The target was an HTH hxlR-type domain-containing protein: MDDCLPSYTPLEDTGFGYTLSLINGKYKMIIMYWLYGKTVMRFNEMQRCIGNISFRTLSNTLKELERDGLIIRKEYPQIPPKVEYRLSERGQSLIPLLDMMCEWGEQNKPS

The starting nanobody, numbered sequentially like the target, was: QVQLVESGGGLVQAGGSLRLSCAASGFTDGIGRMAWFRRAPGKEREFVAAISLTGSVTFYTDSVKGRFTISRDHAKNTVSLQMNSLRPEDTAVYYCAAVGMFRPARRESDYDYWGQGTRVTVSA

A model of the two together, with the target as the first chain:
């Protein structure tokens, strides 16, 4: 009997790989963490808070997060139009993971 | 504009319990880690407990572990410290402290915002 069997599960089909597919990238976790911290944010507010992110990059990242069901975009019919972003319930369920990542980083990063 | 206001201090007998609360206001860019520090008479201010943004990670100085519980209500921007089995050496002014989102919070000097303090006296 072999002591070890090779895995045939591709990385993307694992639970770890799935989670990475949702949050991988430079800005996704940062955006979600800000949305938890401030509850609701507008586009320009996010751009200012994150800093050094282009309009195009923020816009594309928000579209990806919305497409994956992690944030909700709400447009209010008024003049000028108001657009707000918040975490979905699914997005909120990921925040404790991000919180632990942040705290681990704070404890382990160089001074 | 930014304010941290502590409440709940007072006089209590040894073995008793007290709950401190800290209300945060004026934070336009969110609040990151929050913490409690204390200063006993004649001593330097020392770390007591800290809590992460969601409350999922907590830290305690050794002398309070098992007796004190830090908790946080993100929606109300409040942090609490439940203090049980109080001892005379817990007598101090207790300070609420906070940092902004994504700011370091390893040391006392990393905390940017401080309350005025609330006095706790534990009598023998």

All structures and changes in binding were predicted by computation, and none was checked by measurement.

## Candidate 1

Given S52T and S56N, the nanobody was expected to bind far more weakly than the incumbent, here the starting design. Both CDR2 serines had hydrogen-bonded to target D99. Larger side chains may have crowded that site, but no reliable complex emerged to show it.

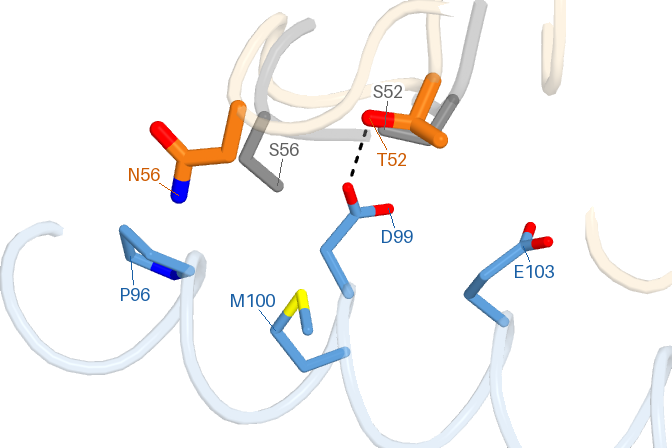
S52T and S56N near target D99 and E103, with old side chains gray, new ones orange and target residues blue. The close-ups each come from a single predicted structure, whose polar contacts are dashed; the text counts only contacts that most of the models share.

## Candidate 2

D29E and L53M rendered the binder less potent in the prediction. In CDR1, E29 lay against target W34, giving up a salt bridge to target K38. In CDR2, M53 still touched target Y33 and Y36 but lost its backbone hydrogen bond to D99. Either loss could have mattered.

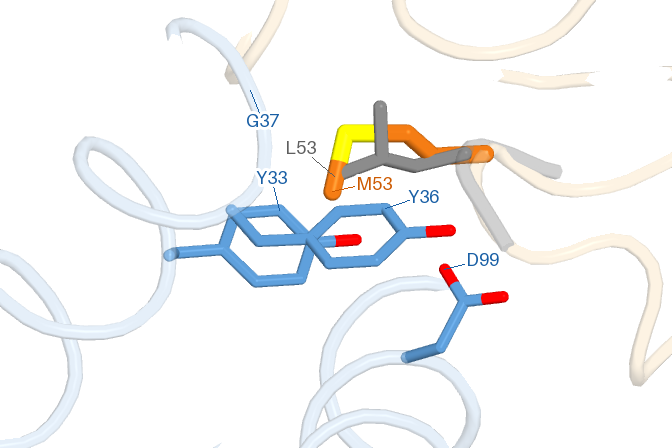
L53M beside target Y33, Y36 and D99.

## Candidate 3

Binding was modelled for R33N and S52R, which hurt it severely. CDR1 residue R33 had formed a salt bridge with target E103, and the variant could not be placed with confidence. Although arginine complements target D99 in charge, it was perhaps too long to replace serine.

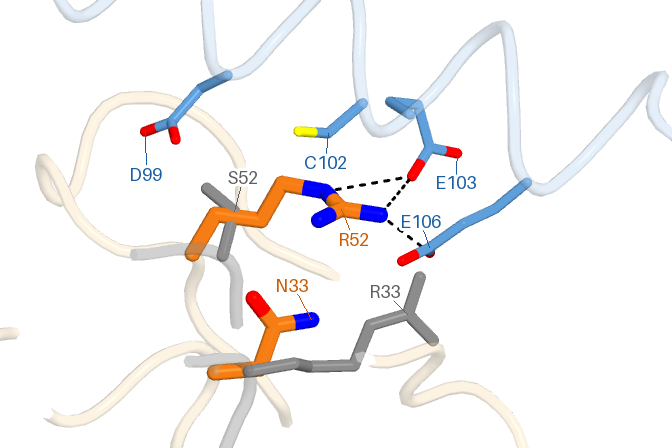
S52R and R33N near target D99 and E103.

## Candidate 4

As for M34R and L53M, predicted binding was looser. Binder position 34 made no stable target contact with either side chain. M53 again lacked the backbone bond to target D99, and framework H74 lost its hold on the backbone of target Y36 and on G37.

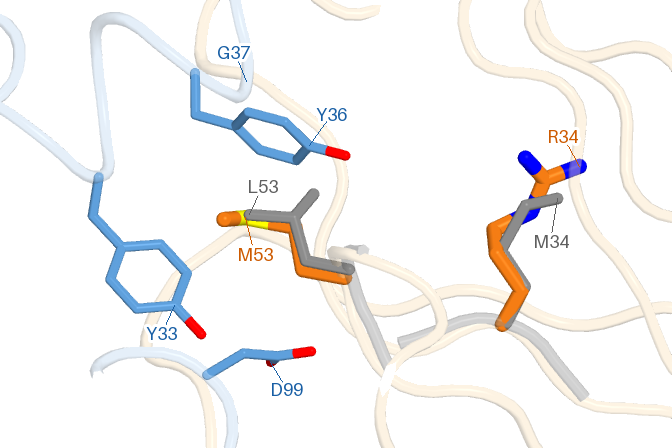
L53M and M34R, with target Y33, Y36 and G37.

## Candidate 5

With S52N and M101V, the variant was expected to fall far short of the incumbent. CDR3 residue M101 had stretched across target Y33, W34 and G37. No trustworthy pose resulted, leaving two possible causes: valine's shorter reach, or disruption of the serine's bond to target D99.

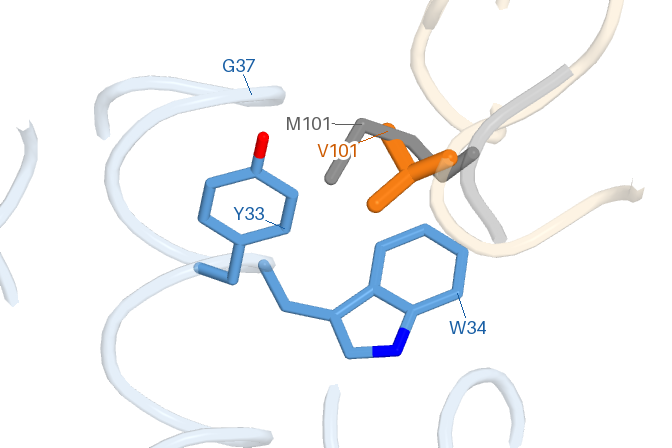
M101V beside target Y33, W34 and G37.

## Candidate 6

T54P and F102Y made computed binding much weaker, with no dependable structure. Binder T54 had bonded to target D99 through both backbone and side chain, whereas proline has neither an amide hydrogen nor a hydroxyl. Tyrosine also added a polar group where CDR3 residue F102 had met target I30, Y33 and W34.

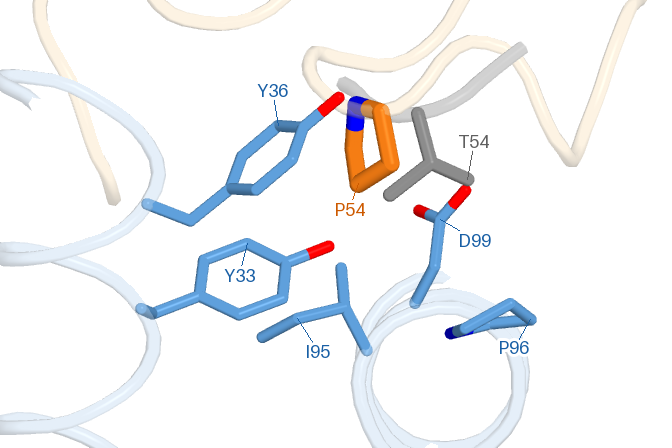
T54P near target Y36, I95 and D99.

## Candidate 7

When G30R and R106Y were evaluated, predicted binding declined. In CDR1, R30 gained backbone contacts at target Y36 and G37, but binder T28 and H74 lost their hydrogen bonds nearby. In CDR3, Y106 rested on target E106 and Q107, replacing hydrogen bonds to target E106, K109 and S111. The gains apparently did not repay the losses.

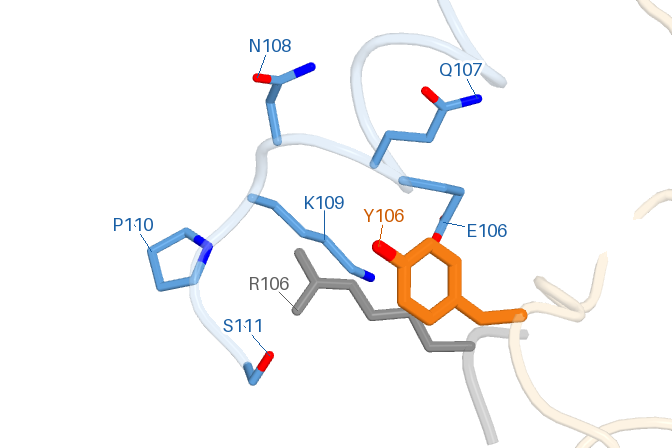
R106Y near target E106, Q107, K109 and S111.

## Candidate 8

For R33G and P104L, the prediction was much tighter binding, and both mutations passed into the new incumbent. G33 gave up the salt bridge to target E103, while CDR3 residue L104 settled against that glutamate; proline had only grazed target E106 and K109. CDR2 gained packing on target P96 and D99, although some contacts elsewhere disappeared. Removing a bulky arginine or a rigid proline may have let the loops seat better, but their effects were not separated.

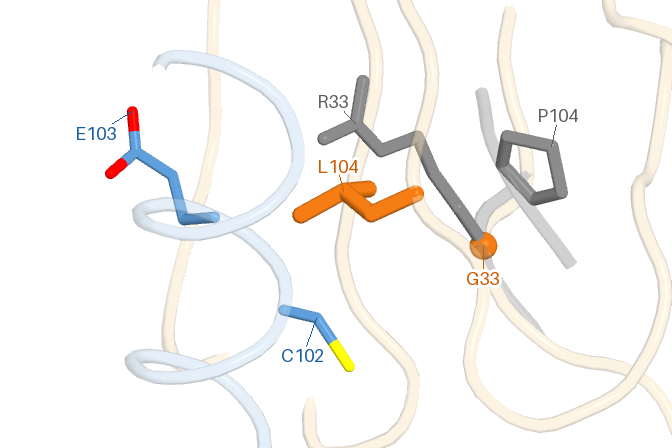
P104L and R33G near target C102 and E103, with the old binder laid onto the new pose.

## Candidate 9

Given S52R and F102K, binding was expected to drop far below the new incumbent's, and no clear pose emerged. Arginine again replaced a small partner of target D99, while lysine brought charge to the hydrophobic patch of target I30, Y33 and W34. Both were plausible liabilities.

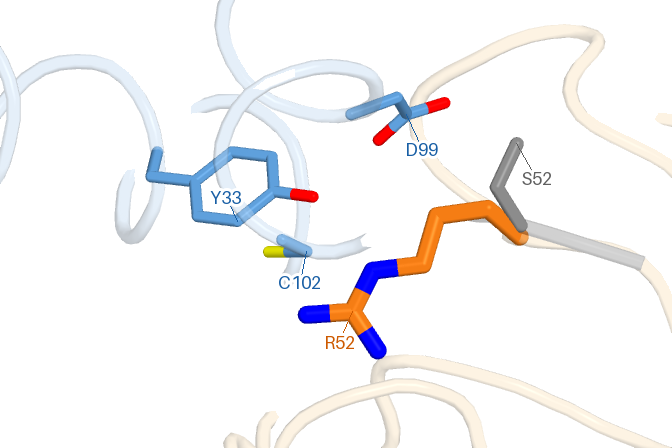
S52R near target Y33, D99 and C102, with the variant laid onto the earlier design's pose.

## Candidate 10

S56K and F102W left the binder far less potent in the model, and its placement uncertain. Lysine removed a hydroxyl that had bonded to target D99. Tryptophan preserved aromatic character but may have been too large for the site at target I30, Y33 and W34.

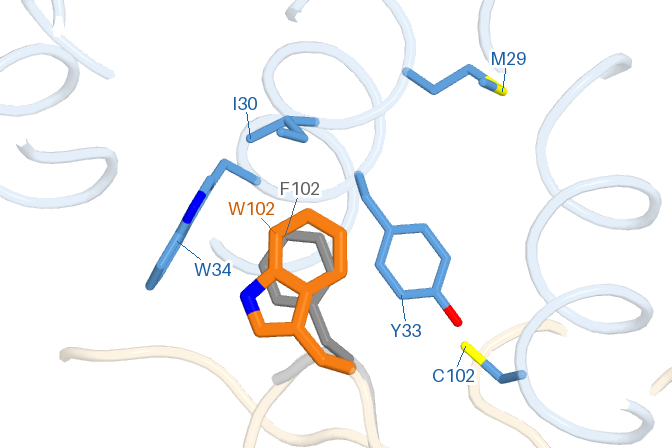
F102W beside target I30, Y33 and W34.

## Candidate 11

Binding was computed for G30L and S56A, which weakened it. L30 reached target W34, but binder T28 lost its backbone bond to target K38. A56 stayed against target P96 without bonding to D99. The added hydrophobic contact seemingly could not offset these polar losses.

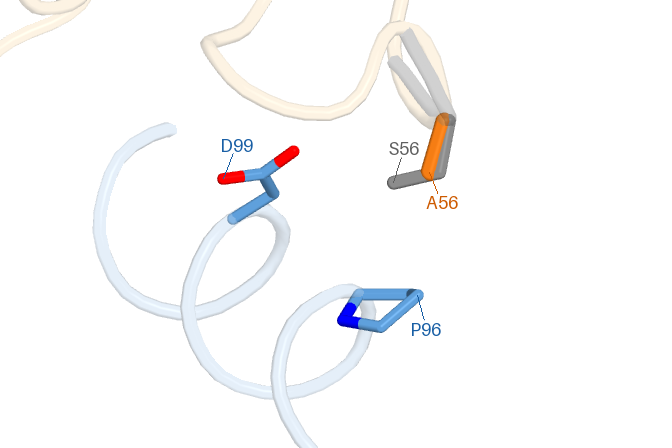
S56A beside target P96 and D99.

## Candidate 12

As for S56V and L104N, predicted binding roughly matched the incumbent's, and neither was kept. V56 exchanged the hydrogen bond to target D99 for packing. N104 bonded to target E103 and, through the backbone, E106, while binder L53 regained its backbone bond to D99. These changes may have cancelled out.

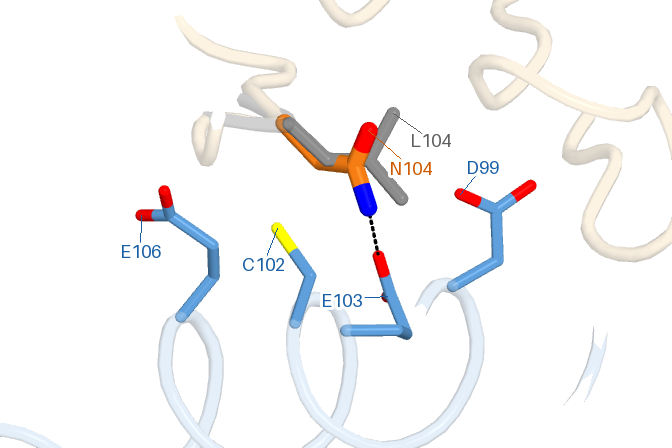
L104N near target C102, E103 and E106.

## Candidate 13

Carrying T54S and M101G, the variant was expected to trail the incumbent by a wide margin. Serine retained the hydroxyl used for bonding to target D99, whereas glycine removed the whole side chain covering target Y33, W34 and G37. That made M101G the likelier cause, though no reliable structure supported the inference.

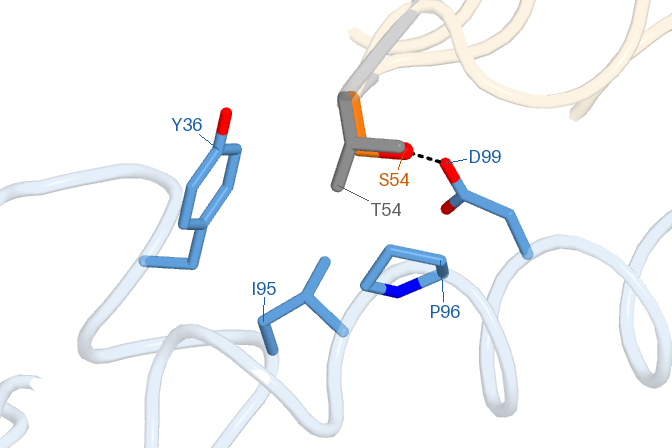
T54S near target Y36, I95, P96 and D99.

## Candidate 14

S52T and L53G sharply reduced predicted binding and left the pose unresolved. Threonine added only a methyl group near target D99. Glycine removed the leucine lying against target Y33 and Y36, and may also have made CDR2 too flexible.

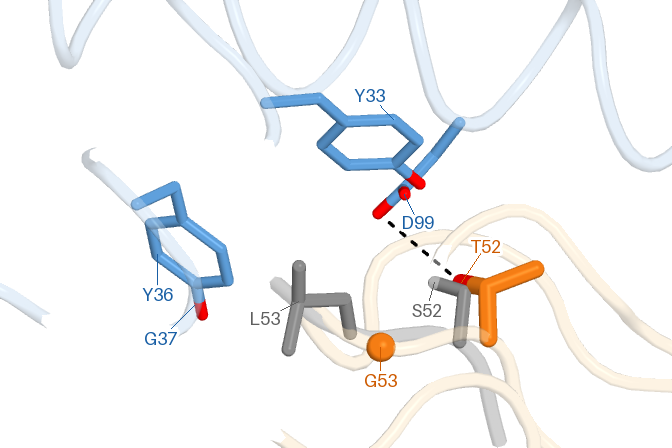
L53G and S52T near target Y33, Y36 and D99.

## Candidate 15

When D29S and L53F were modelled, binding suffered greatly. Serine could not preserve the salt bridge to target K38, and a rigid phenyl ring may have fitted poorly against target Y33 and Y36. Without a credible complex, both explanations remained tentative.

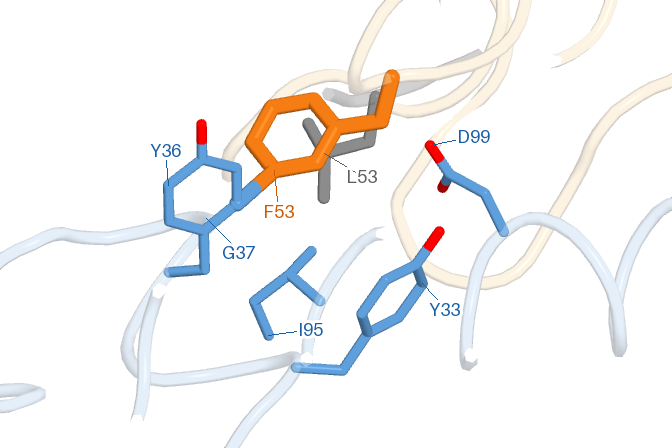
L53F beside target Y33 and Y36.

## Candidate 16

For T54S and L104S, predicted binding was tighter, and this variant became the incumbent, with G33 retained. S54 kept both hydrogen bonds to target D99 and its contact with Y36, while shedding its other packing. S104 bonded to target E103 and, through the backbone, E106. Small polar residues seemed to suit this acidic helix, although asparagine had made similar bonds in candidate 12 without a net gain, so the contacts explained the improvement only partly.

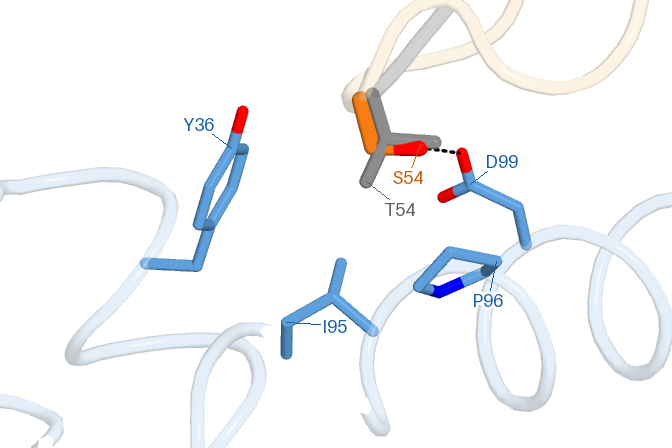
T54S beside target Y36, I95, P96 and D99.

## Candidate 17

Given S52T and S104Y, the variant was expected to bind about as well as the incumbent, which stayed in place. T52 preserved the serine's contacts with target D99. Y104 traded its hydrogen bonds for packing against target E103, which binder V57 also touched again. Threonine was thus tolerable here, suggesting that candidates 1 and 14 had suffered from their other mutations or their different backgrounds.

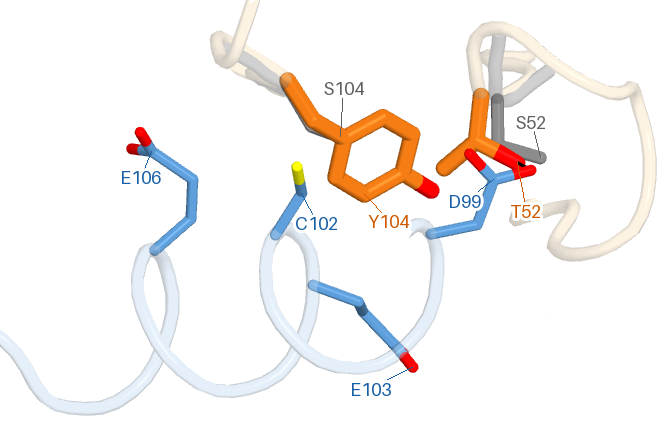
S104Y and S52T near target D99, E103 and E106.

## Candidate 18

S52D and R106P rendered the binder far less potent in the prediction. D52 put a negative charge beside target D99, and binder S56 lost its bond to that residue. Proline removed the salt bridge that binder R106 had by then formed with target E103. Repulsion and lost attraction probably both contributed.

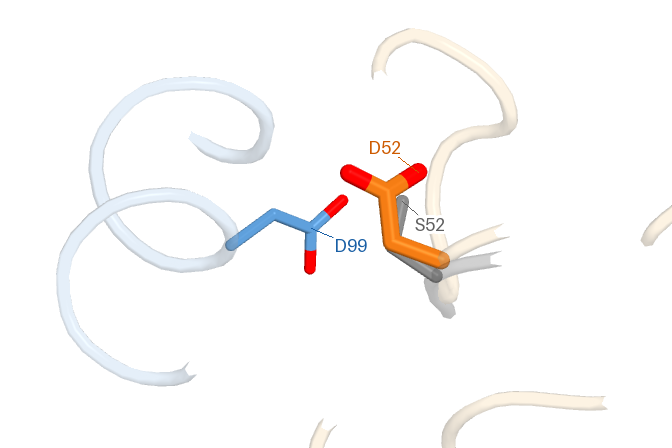
S52D beside target D99.

## What the predictions favored

Candidate 16 was the best overall, carrying R33G, T54S and P104S, and was predicted to bind far better than the start: QVQLVESGGGLVQAGGSLRLSCAASGFTDGIGGMAWFRRAPGKEREFVAAISLSGSVTFYTDSVKGRFTISRDHAKNTVSLQMNSLRPEDTAVYYCAAVGMFRSARRESDYDYWGQGTRVTVSA

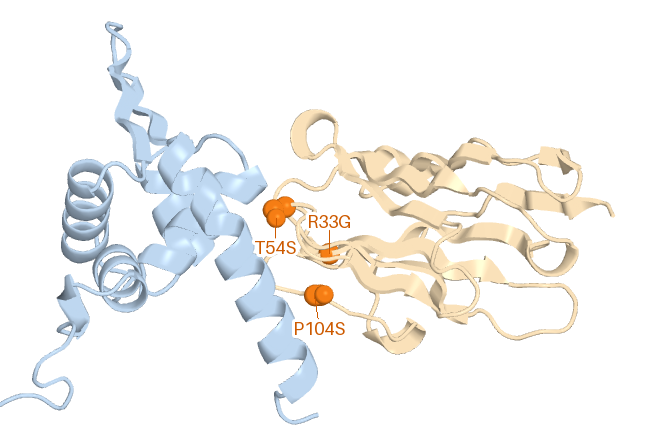
The final complex, with the target pale blue, the binder pale orange and side chains that differ from the start as orange spheres.

In the confidently modelled final interface, binder S52, S54 and S56 all hydrogen-bonded to target D99. The predictions favored small hydroxyl side chains here, although T52 and V56 were each tolerated alongside another mutation. Further along the same helix, target E103 and E106 were met by binder S104, with R106 supplying a positive charge for E103. Binder position 104 accepted varied side chains in designs with glycine at 33.

The target's hydrophobic patch of I30, Y33, W34 and Y36 was best served by binder L53, M101 and F102, while binder T28 and H74 hydrogen-bonded at its edge. Every candidate that altered one of those three hydrophobic residues had weaker predicted binding.

Because mutations came in pairs, individual preferences remained inferences. On that evidence, the predictions favored preserving the size and shape of the hydrophobic trio, and avoiding long side chains, negative charge or proline at the binder positions surrounding target D99.